# Fitting a nanobody to the strands of a glutamine amidotransferase domain

How can a binder cover a surface that mixes glycines and greasy side chains with polar and positively charged ones? Burying nonpolar surface releases water, but burying a polar group without a partner costs energy. This largely β-strand site belongs to a glutamine amidotransferase type-2 domain-containing protein from Pseudomonadota. All structures and binding changes here are a computational model's predictions, not observations.

The target, possibly one domain of the full protein: MCGIIGIVSSDQVNHQIYDGLTVLQHRGQHSAGIATCQDQRLFQKKSIGLVRDIFSSEDMQSLIGNIGIGHVRYPTAGSSGLSEAQPFM

The starting nanobody: QVQLVESGGGLVQAGGSLRLSCAASGFTFSTAVMAWYRQAPGKEREWVAAISSDGDNARYADSVKGRFTISRDNAKNTVYLQMNSLKPEDTAVYYCNVLYLDDDDNFRYYWGQGTQVTVSA

Structure prediction before any mutation:
């Protein structure tokens, strides 16, 4: 199951999306992504992990814009995203 | 396949009104952020308005605030731009734009073909 939010604001949307994803991210959802748009340029980061572990202060400063979308997801059985991140113990 | 099809453009006298529509298909409309941009001849494309996925929040460029209204109908997969009190400087090609997450979890940024709006003095 996947949670997706799309936000517009008079202010930067980066923190609103982050906060929304933190609320959406529960039990077993091990990936998240944020994309924002300013002046027709797309800024994005996505990764495996919890929202608070993925997005550093520097990442948030780079995710600029008043328009954005965020998502969290469960890994699916056999999902290439998580199984390809790093083969490990 | 993603499609954004704008309609409703035309020639109108200053002070008049037009309503643009953008019919969307090929992605999950209800979670996407929709926007309108415009490009006048010889100028860069500029943002006009944007609306949140649920339709509850909208933003406008200062040059159109109070005159233009963006709205969406998630049941019809359509976004609208109501343009009132039109001025000659509103003359441009108007583009529908979407930011969405595709089925492979890639963020996508897609443009419609545009519709011409011409406002005569």
């Amino acid at each position: 199951m996947c949670g997706i939010i799309g936000i517009v604001s008079s202010d930067q949307v980066n923190h609103q999306i982050y906060d929304g994803l933190t609320v959406l991210q529960h039990r077993g959802q091990h990936s998240a992504g944020i994309a924002t748009c300013q002046d027709q340029r797309l800024f994005q980061k996505k990764s495996i992990g919890l929202v608070r572990d993925i997005f550093s202060s520097e990442d948030m400063q780079s995710l600029i814009g008043n328009i954005g979308i965020g998502h969290v997801r469960y890994p699916t059985a056999g999902s290439s995203g998580l199984s390809e991140a790093q083969p490990f113990m | 396949q993603v499609q954004l099809v704008e309609s409703g453009g035309g020639l109108v006298q200053a002070g008049g009104s037009l309503r643009l529509s953008c019919a969307a298909s090929g992605f999950t409309f209800s979670t996407a952020v929709m926007a309108w941009y415009r490009q006048a001849p010889g100028k860069e494309r500029e943002w006009v308005a944007a609306i949140s996925s649920d339709g509850d929040n909208a933003r406008y460029a200062d040059s159109v605030k109070g005159r233009f209204t963006i709205s969406r109908d998630n049941a019809k997969n359509t976004v609208y731009l109501q343009m009132n009190s039109l001025k000659p400087e509103d003359t441009a090609v108007y583009y529908c734009n979407v930011l969405y997450l595709d089925d492979d979890d890639n963020f996508r940024y897609y443009w419609g073909q545009g519709t011409q709006v011409t406002v005569s003095a």

Numbering runs sequentially along each chain rather than following an antibody scheme. Replacements are always in the binder, and each variant is compared with its parent, the best design so far.

## The CDR3 aromatics and CDR1

With F107E/Y109S, predicted binding drops sharply. In the parent, binder F107 lies across target G33, I34, A35, Q44, I69 and H71, while binder Y109 rests on target C37 and Q40. The variant has no reliable pose, plausibly because a carboxylate and a small hydroxyl side chain cannot replace two rings on largely nonpolar surface.

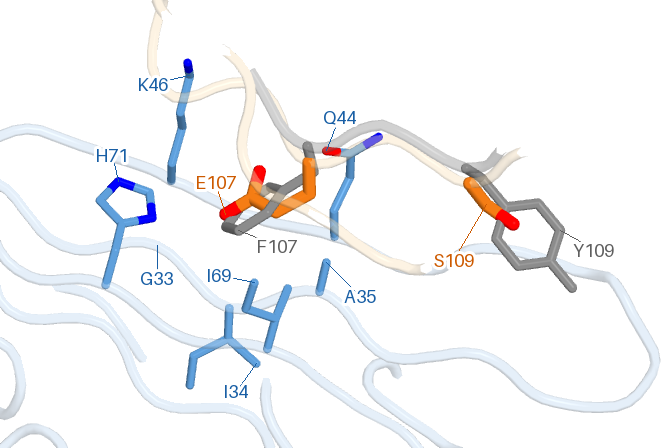
F107E/Y109S near target A35, Q44, I69 and H71, with old side chains gray, new ones orange and target residues blue. Each close-up shows one of several predicted models, with close polar atoms joined by dashes; the text follows the consensus of the predictions, so the two can differ.

T31F/Y109F yields a binder predicted to grip the target more firmly, and it becomes the parent. Binder position 31 still touches target I4, and position 109 still meets target C37 and Q40. More nonpolar surface at either position might help, but the unchanged contacts cannot say which.

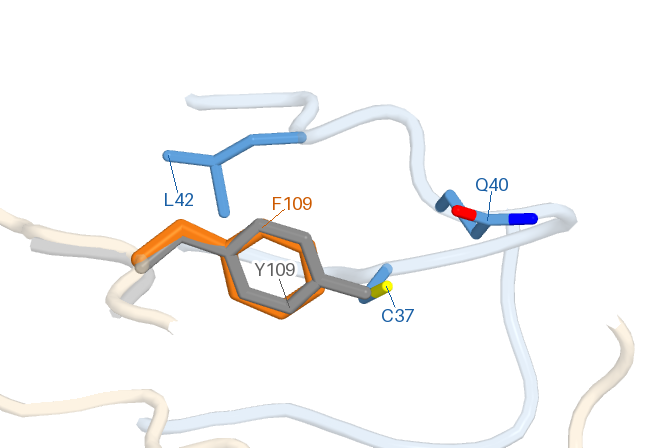
Y109F beside target C37, Q40 and L42.

The F107Q/F109D variant is predicted to bind far more loosely. Both rings again give way to polar groups, and no dependable pose emerges. Even a neutral amide at binder position 107 does not suffice, at least alongside a charge at 109.

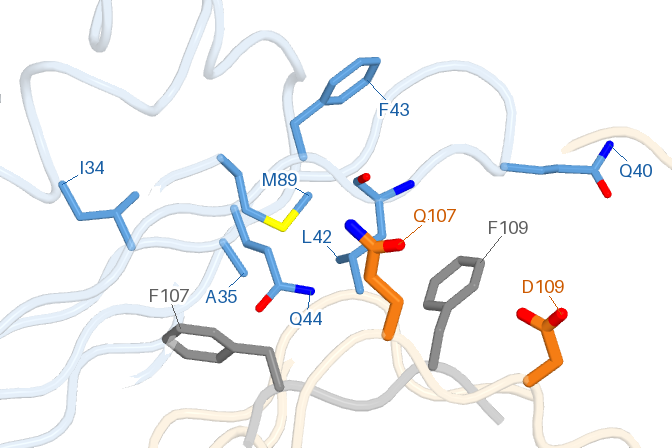
F107Q/F109D laid onto the parent's pose, near target I34, A35, Q40, L42 and Q44.

With F31L/F109L, predicted binding stays about level, so the parent is kept. Binder L31 still meets target I4, while binder L109 keeps target C37 and trades Q40 for L42. Elsewhere, binder L99 gains target I67 and binder R59 loses target S10. Leucine seems a workable nonpolar substitute in this pairing.

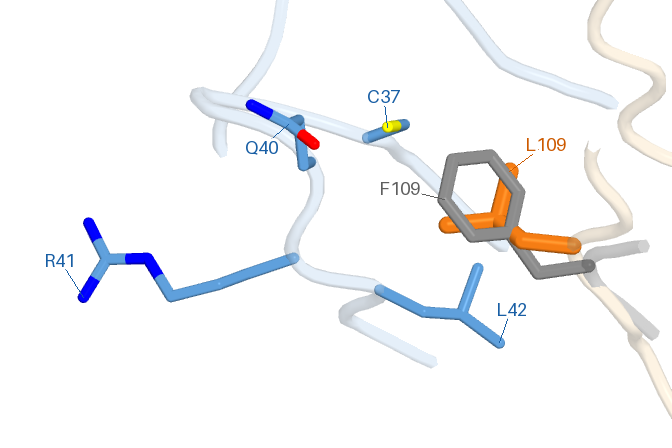
F109L near target C37, Q40 and L42.

## CDR1 and the middle of CDR3

F31L/Y100E gives a weaker predicted grip than the parent. Binder L31 retains target I4, but E100 loses the tyrosine's faint contact with target I69. Despite new nonpolar contacts elsewhere, binder S53 loses its hydrogen bonds to the backbone of target G6. Since F31L also appears in the previous, neutral variant, suspicion falls on the glutamate, perhaps through a shift in pose.

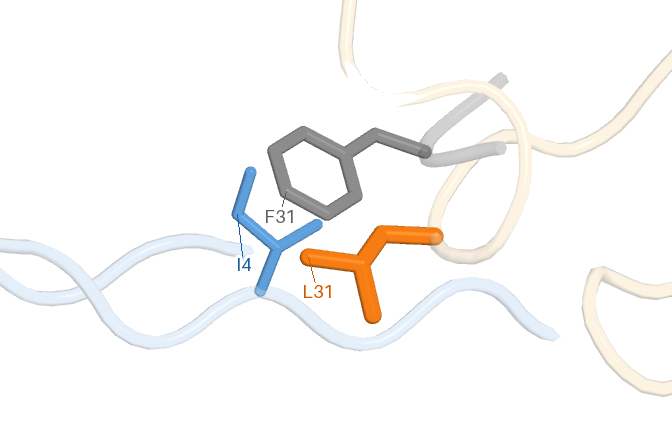
F31L next to target I4.

Y100V/N106D is expected to bind more loosely. Binder D106 turns the asparagine's hydrogen bond with target K46 into a salt bridge, while V100 has no lasting target contact. New backbone hydrogen bonds form to target Q44 and K46, but the backbone pairing of binder S53 with target G6 disappears. A new salt bridge does not guarantee a net gain.

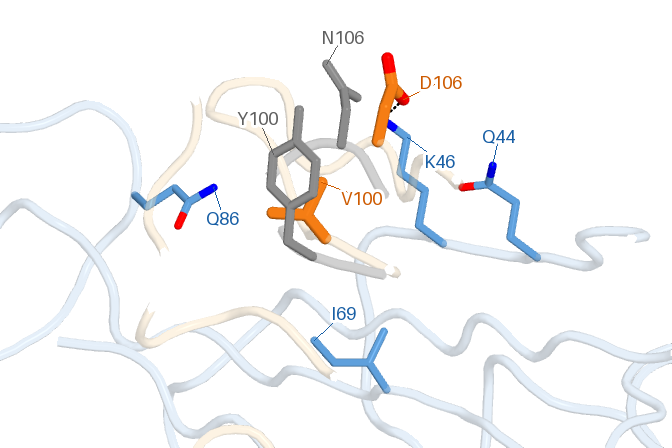
Y100V/N106D with target Q44, K46, I69 and Q86.

With F31T/L101I, predicted binding goes up, and this variant becomes the parent. Binder position 31 returns to threonine, still against target I4, and I101 touches target I4 and H71 as leucine did. The β-branched isoleucine may suit these strands better, though the contacts do not explain the gain. A ring at binder position 31 appears dispensable.

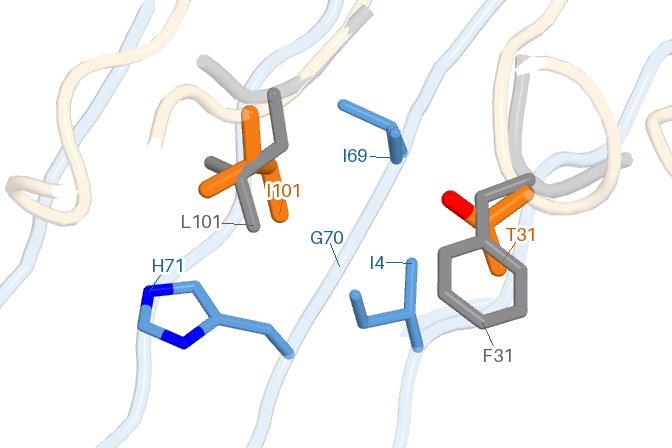
F31T/L101I near target I4, I69 and H71.

D103Q/F107L yields a binder with a much weaker predicted grip. Binder Q103 grazes target R73, where the aspartate had no stable contact. Binder L107 meets target A35 and L42 and forms a backbone hydrogen bond with Q44, but abandons G33, I34, I69 and H71. The backbone pairing with target G6 also goes. Leucine probably cannot span the ring's patch.

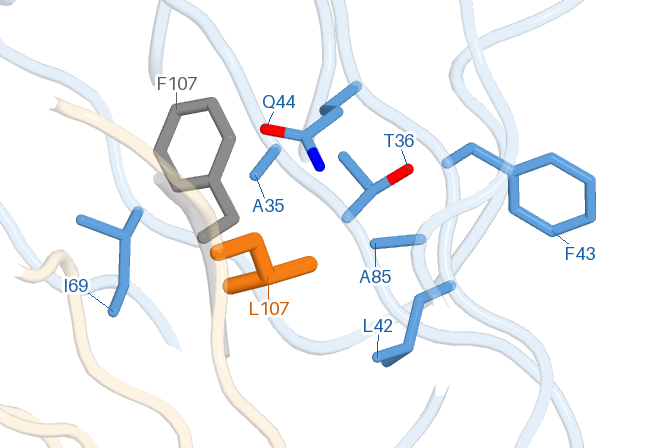
F107L among target A35, L42, Q44 and I69.

## CDR2 and CDR3 along the strands

R59K/F107I is predicted to bind far more loosely. Binder K59 touches target V8 and S9, but lacks the arginine's hydrogen bond to the S9 backbone and its contact with N66. Binder I107 keeps only target A35 and I69. Both changes may cost something, and the shrunken footprint suggests that position 107 needs breadth as well as greasiness.

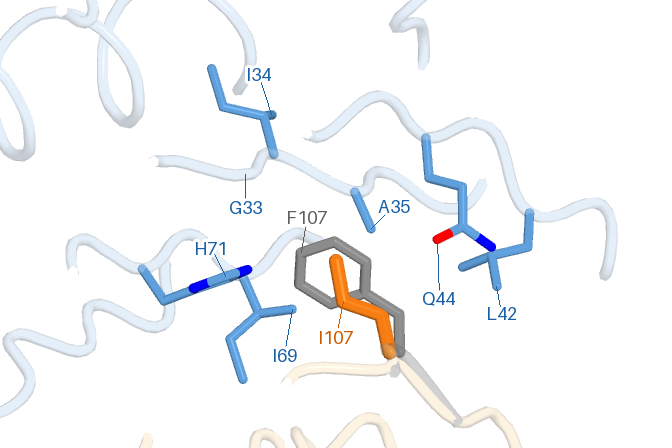
F107I facing target G33, I34, A35, I69 and H71.

With T31P/N106S, predicted binding goes down. Binder P31 still contacts target I4, although proline restricts the loop's backbone. Binder S106 only brushes target K46, perhaps being too short for the hydrogen bond that asparagine makes.

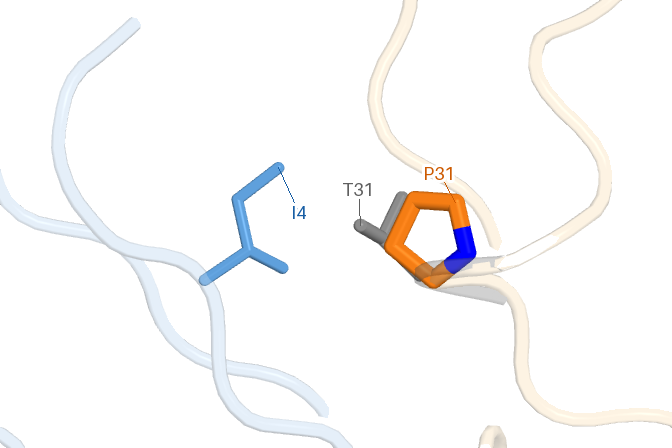
T31P beside target I4.

S52N/L99I leaves the modelled grip much weaker. Binder position 52 remains marginal to target G6 and V8. Binder I99 keeps target I69 but trades G68 for L42, and binder S53 loses its backbone pairing with target G6. Either replacement might unsettle how the binder sits on the strands.

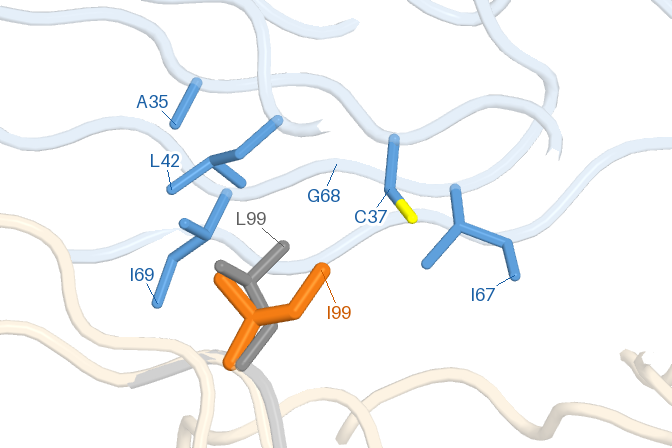
L99I near target L42, I67, G68 and I69.

N57I/N106I is predicted to bind more loosely than the parent. Binder I57 settles against target V8, which the asparagine hardly reached, but binder I106 cannot hydrogen-bond to target K46 through its side chain. The added nonpolar contact apparently fails to repay that loss.

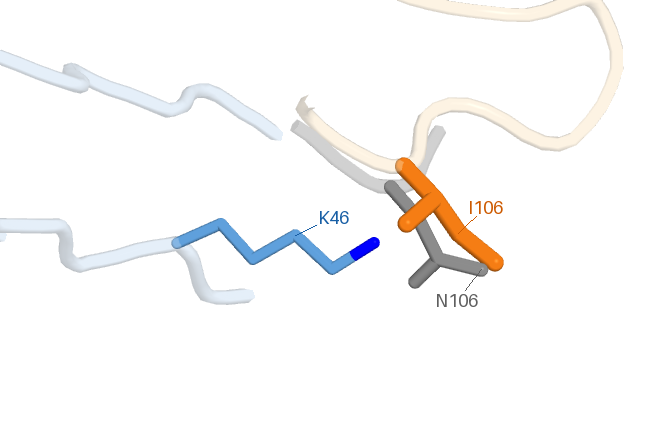
N106I beside target K46.

With L99M/F109T, predicted binding falls. The flexible binder M99 adds target A35 and T36 while keeping G68 and I69. Binder T109, however, leaves target C37 and Q40 for F88. Uncovering that patch may outweigh the methionine's reach, though neither change is tested alone.

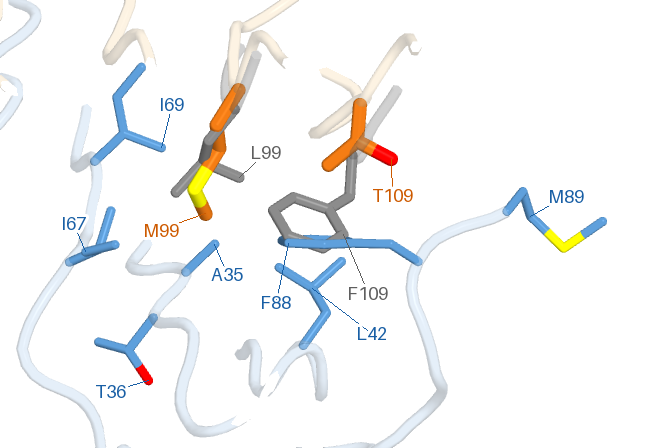
L99M/F109T near target A35, T36, I69 and F88.

N106T/F109Y yields a binder expected to grip far less firmly. Binder T106 loses the hydrogen bond to target K46, while Y109 covers target C37 and Q40 as before. Farther off, binder R59 loses its hold on the target S9 backbone and N66. The drop exceeds those of the other position 106 variants, hinting that the restored tyrosine hydroxyl adds a cost.

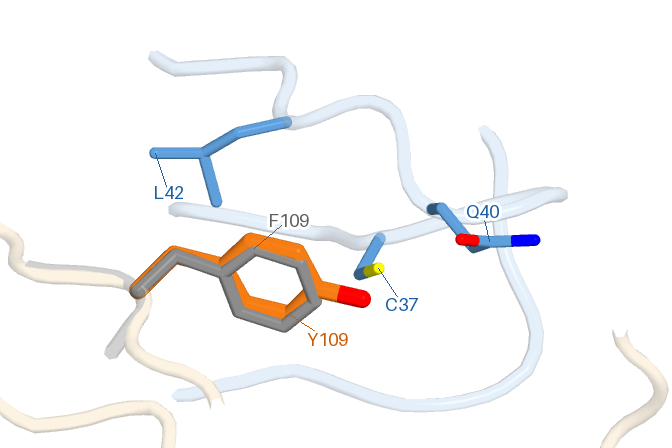
F109Y beside target C37, Q40 and L42.

## The CDR2 edge and the CDR3 core

R59Y/Y100F is predicted to bind more tightly and becomes the parent. Binder Y59 gives up the hydrogen bond to target S9 but lies across V8, S9, S10 and N66. Binder F100, like the tyrosine before it, only skims target I69. Broader coverage by Y59 is a plausible explanation, although F100 may contribute.

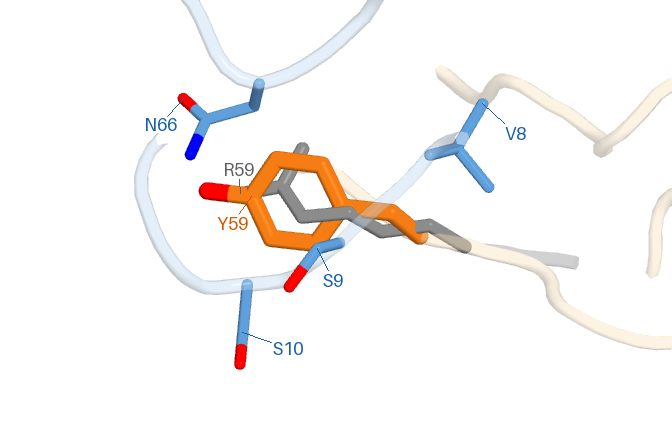
R59Y against target V8, S9, S10 and N66.

With L99F/F107L, predicted binding falls steeply. Binder F99 adds target A35, T36, C37 and I67 to the leucine's contacts, but binder L107 holds only target A35 and L42. Binder I101 also loses target I4. A ring at position 99 does not appear to compensate for removing the one at 107.

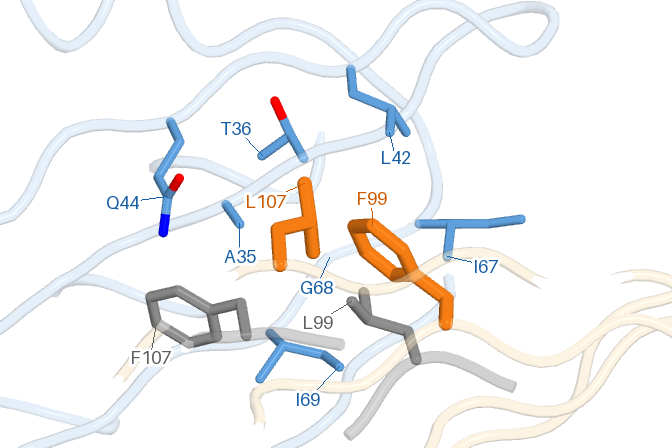
L99F/F107L among target A35, T36, L42, I67 and I69.

S53R/F107L gives a far weaker predicted grip, with no trustworthy pose. In the parent, the small binder S53 hydrogen-bonds to the backbone of target G6. Arginine may crowd that close approach, but the other F107L variants fare badly too, so its own cost is unclear.

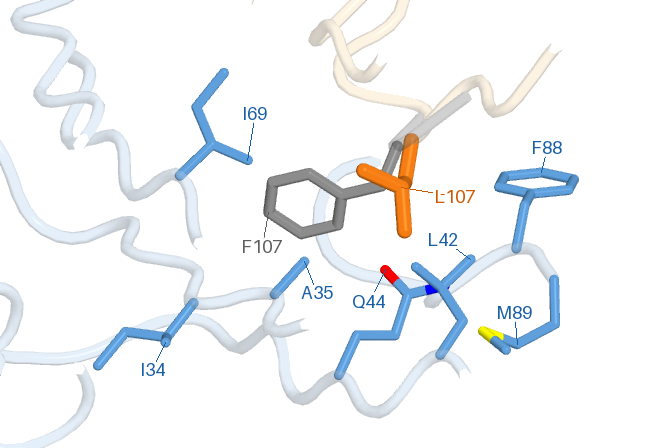
F107L near target I34, A35, L42, Q44 and I69.

Y59R/F109E is expected to bind far more loosely. Binder R59 keeps target V8 and S9 but loses S10 and N66. Binder E109 scarcely reaches target C37 and leaves Q40. Because earlier parents carry R59, the charge replacing the nonpolar ring at 109 is the likelier main cause.

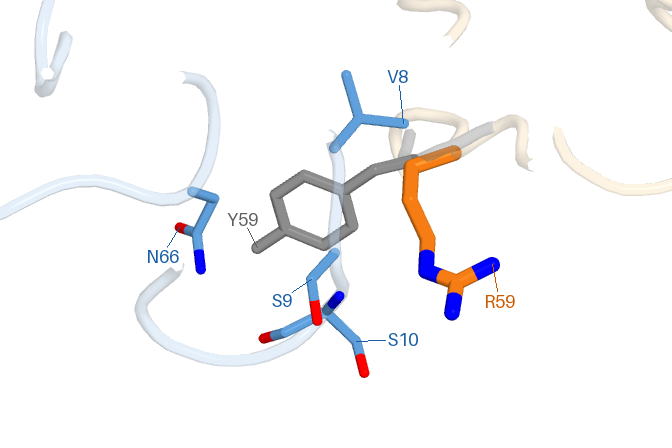
Y59R near target V8, S9, S10 and N66.

## What the site asks of a binder

The best design differs from the start by R59Y/Y100F/L101I/Y109F. It is predicted to bind far better than the starting nanobody, with moderate confidence in the modelled interface.

Its sequence: QVQLVESGGGLVQAGGSLRLSCAASGFTFSTAVMAWYRQAPGKEREWVAAISSDGDNAYYADSVKGRFTISRDNAKNTVYLQMNSLKPEDTAVYYCNVLFIDDDDNFRFYWGQGTQVTVSA

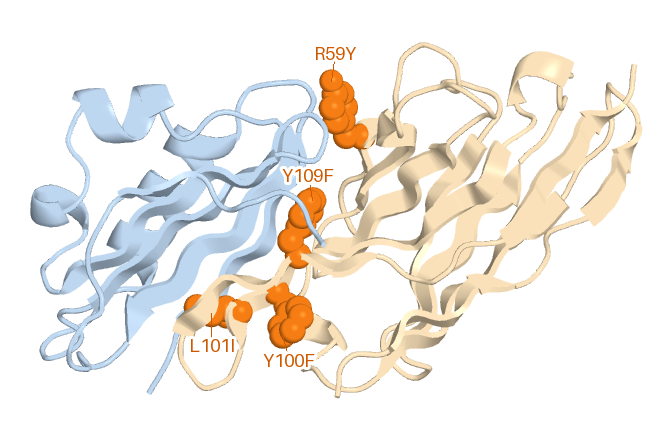
The final complex, with the target pale blue, the binder pale orange and side chains that differ from the start as orange spheres.

Replacements come in pairs throughout, so individual preferences are inferences. Most consistently, the predictions favor phenylalanine at binder position 107, spread over the target patch around A35, I69 and H71. Every variant that removes it does far worse. Around it, they favor leucine at binder 99 against target G68 and I69, isoleucine at 101 against target I4 and H71, and a sizeable nonpolar side chain at 109, phenylalanine or possibly leucine, against target C37. Tyrosine at binder 59, covering the target's V8–S10 edge, is favored together with phenylalanine at 100. Position 31 appears more permissive.

The predictions also favor keeping the polar anchors: binder S53 against the target G6 backbone and binder N106 with target K46. The salt bridge from binder D105 to target R73 persists, though no variant tests it. The changes to avoid, on this computed evidence, are charged or small polar residues at binder 109, aliphatic or polar substitutes at 107, loss of the ring at 100, and new contacts gained at the expense of those anchors.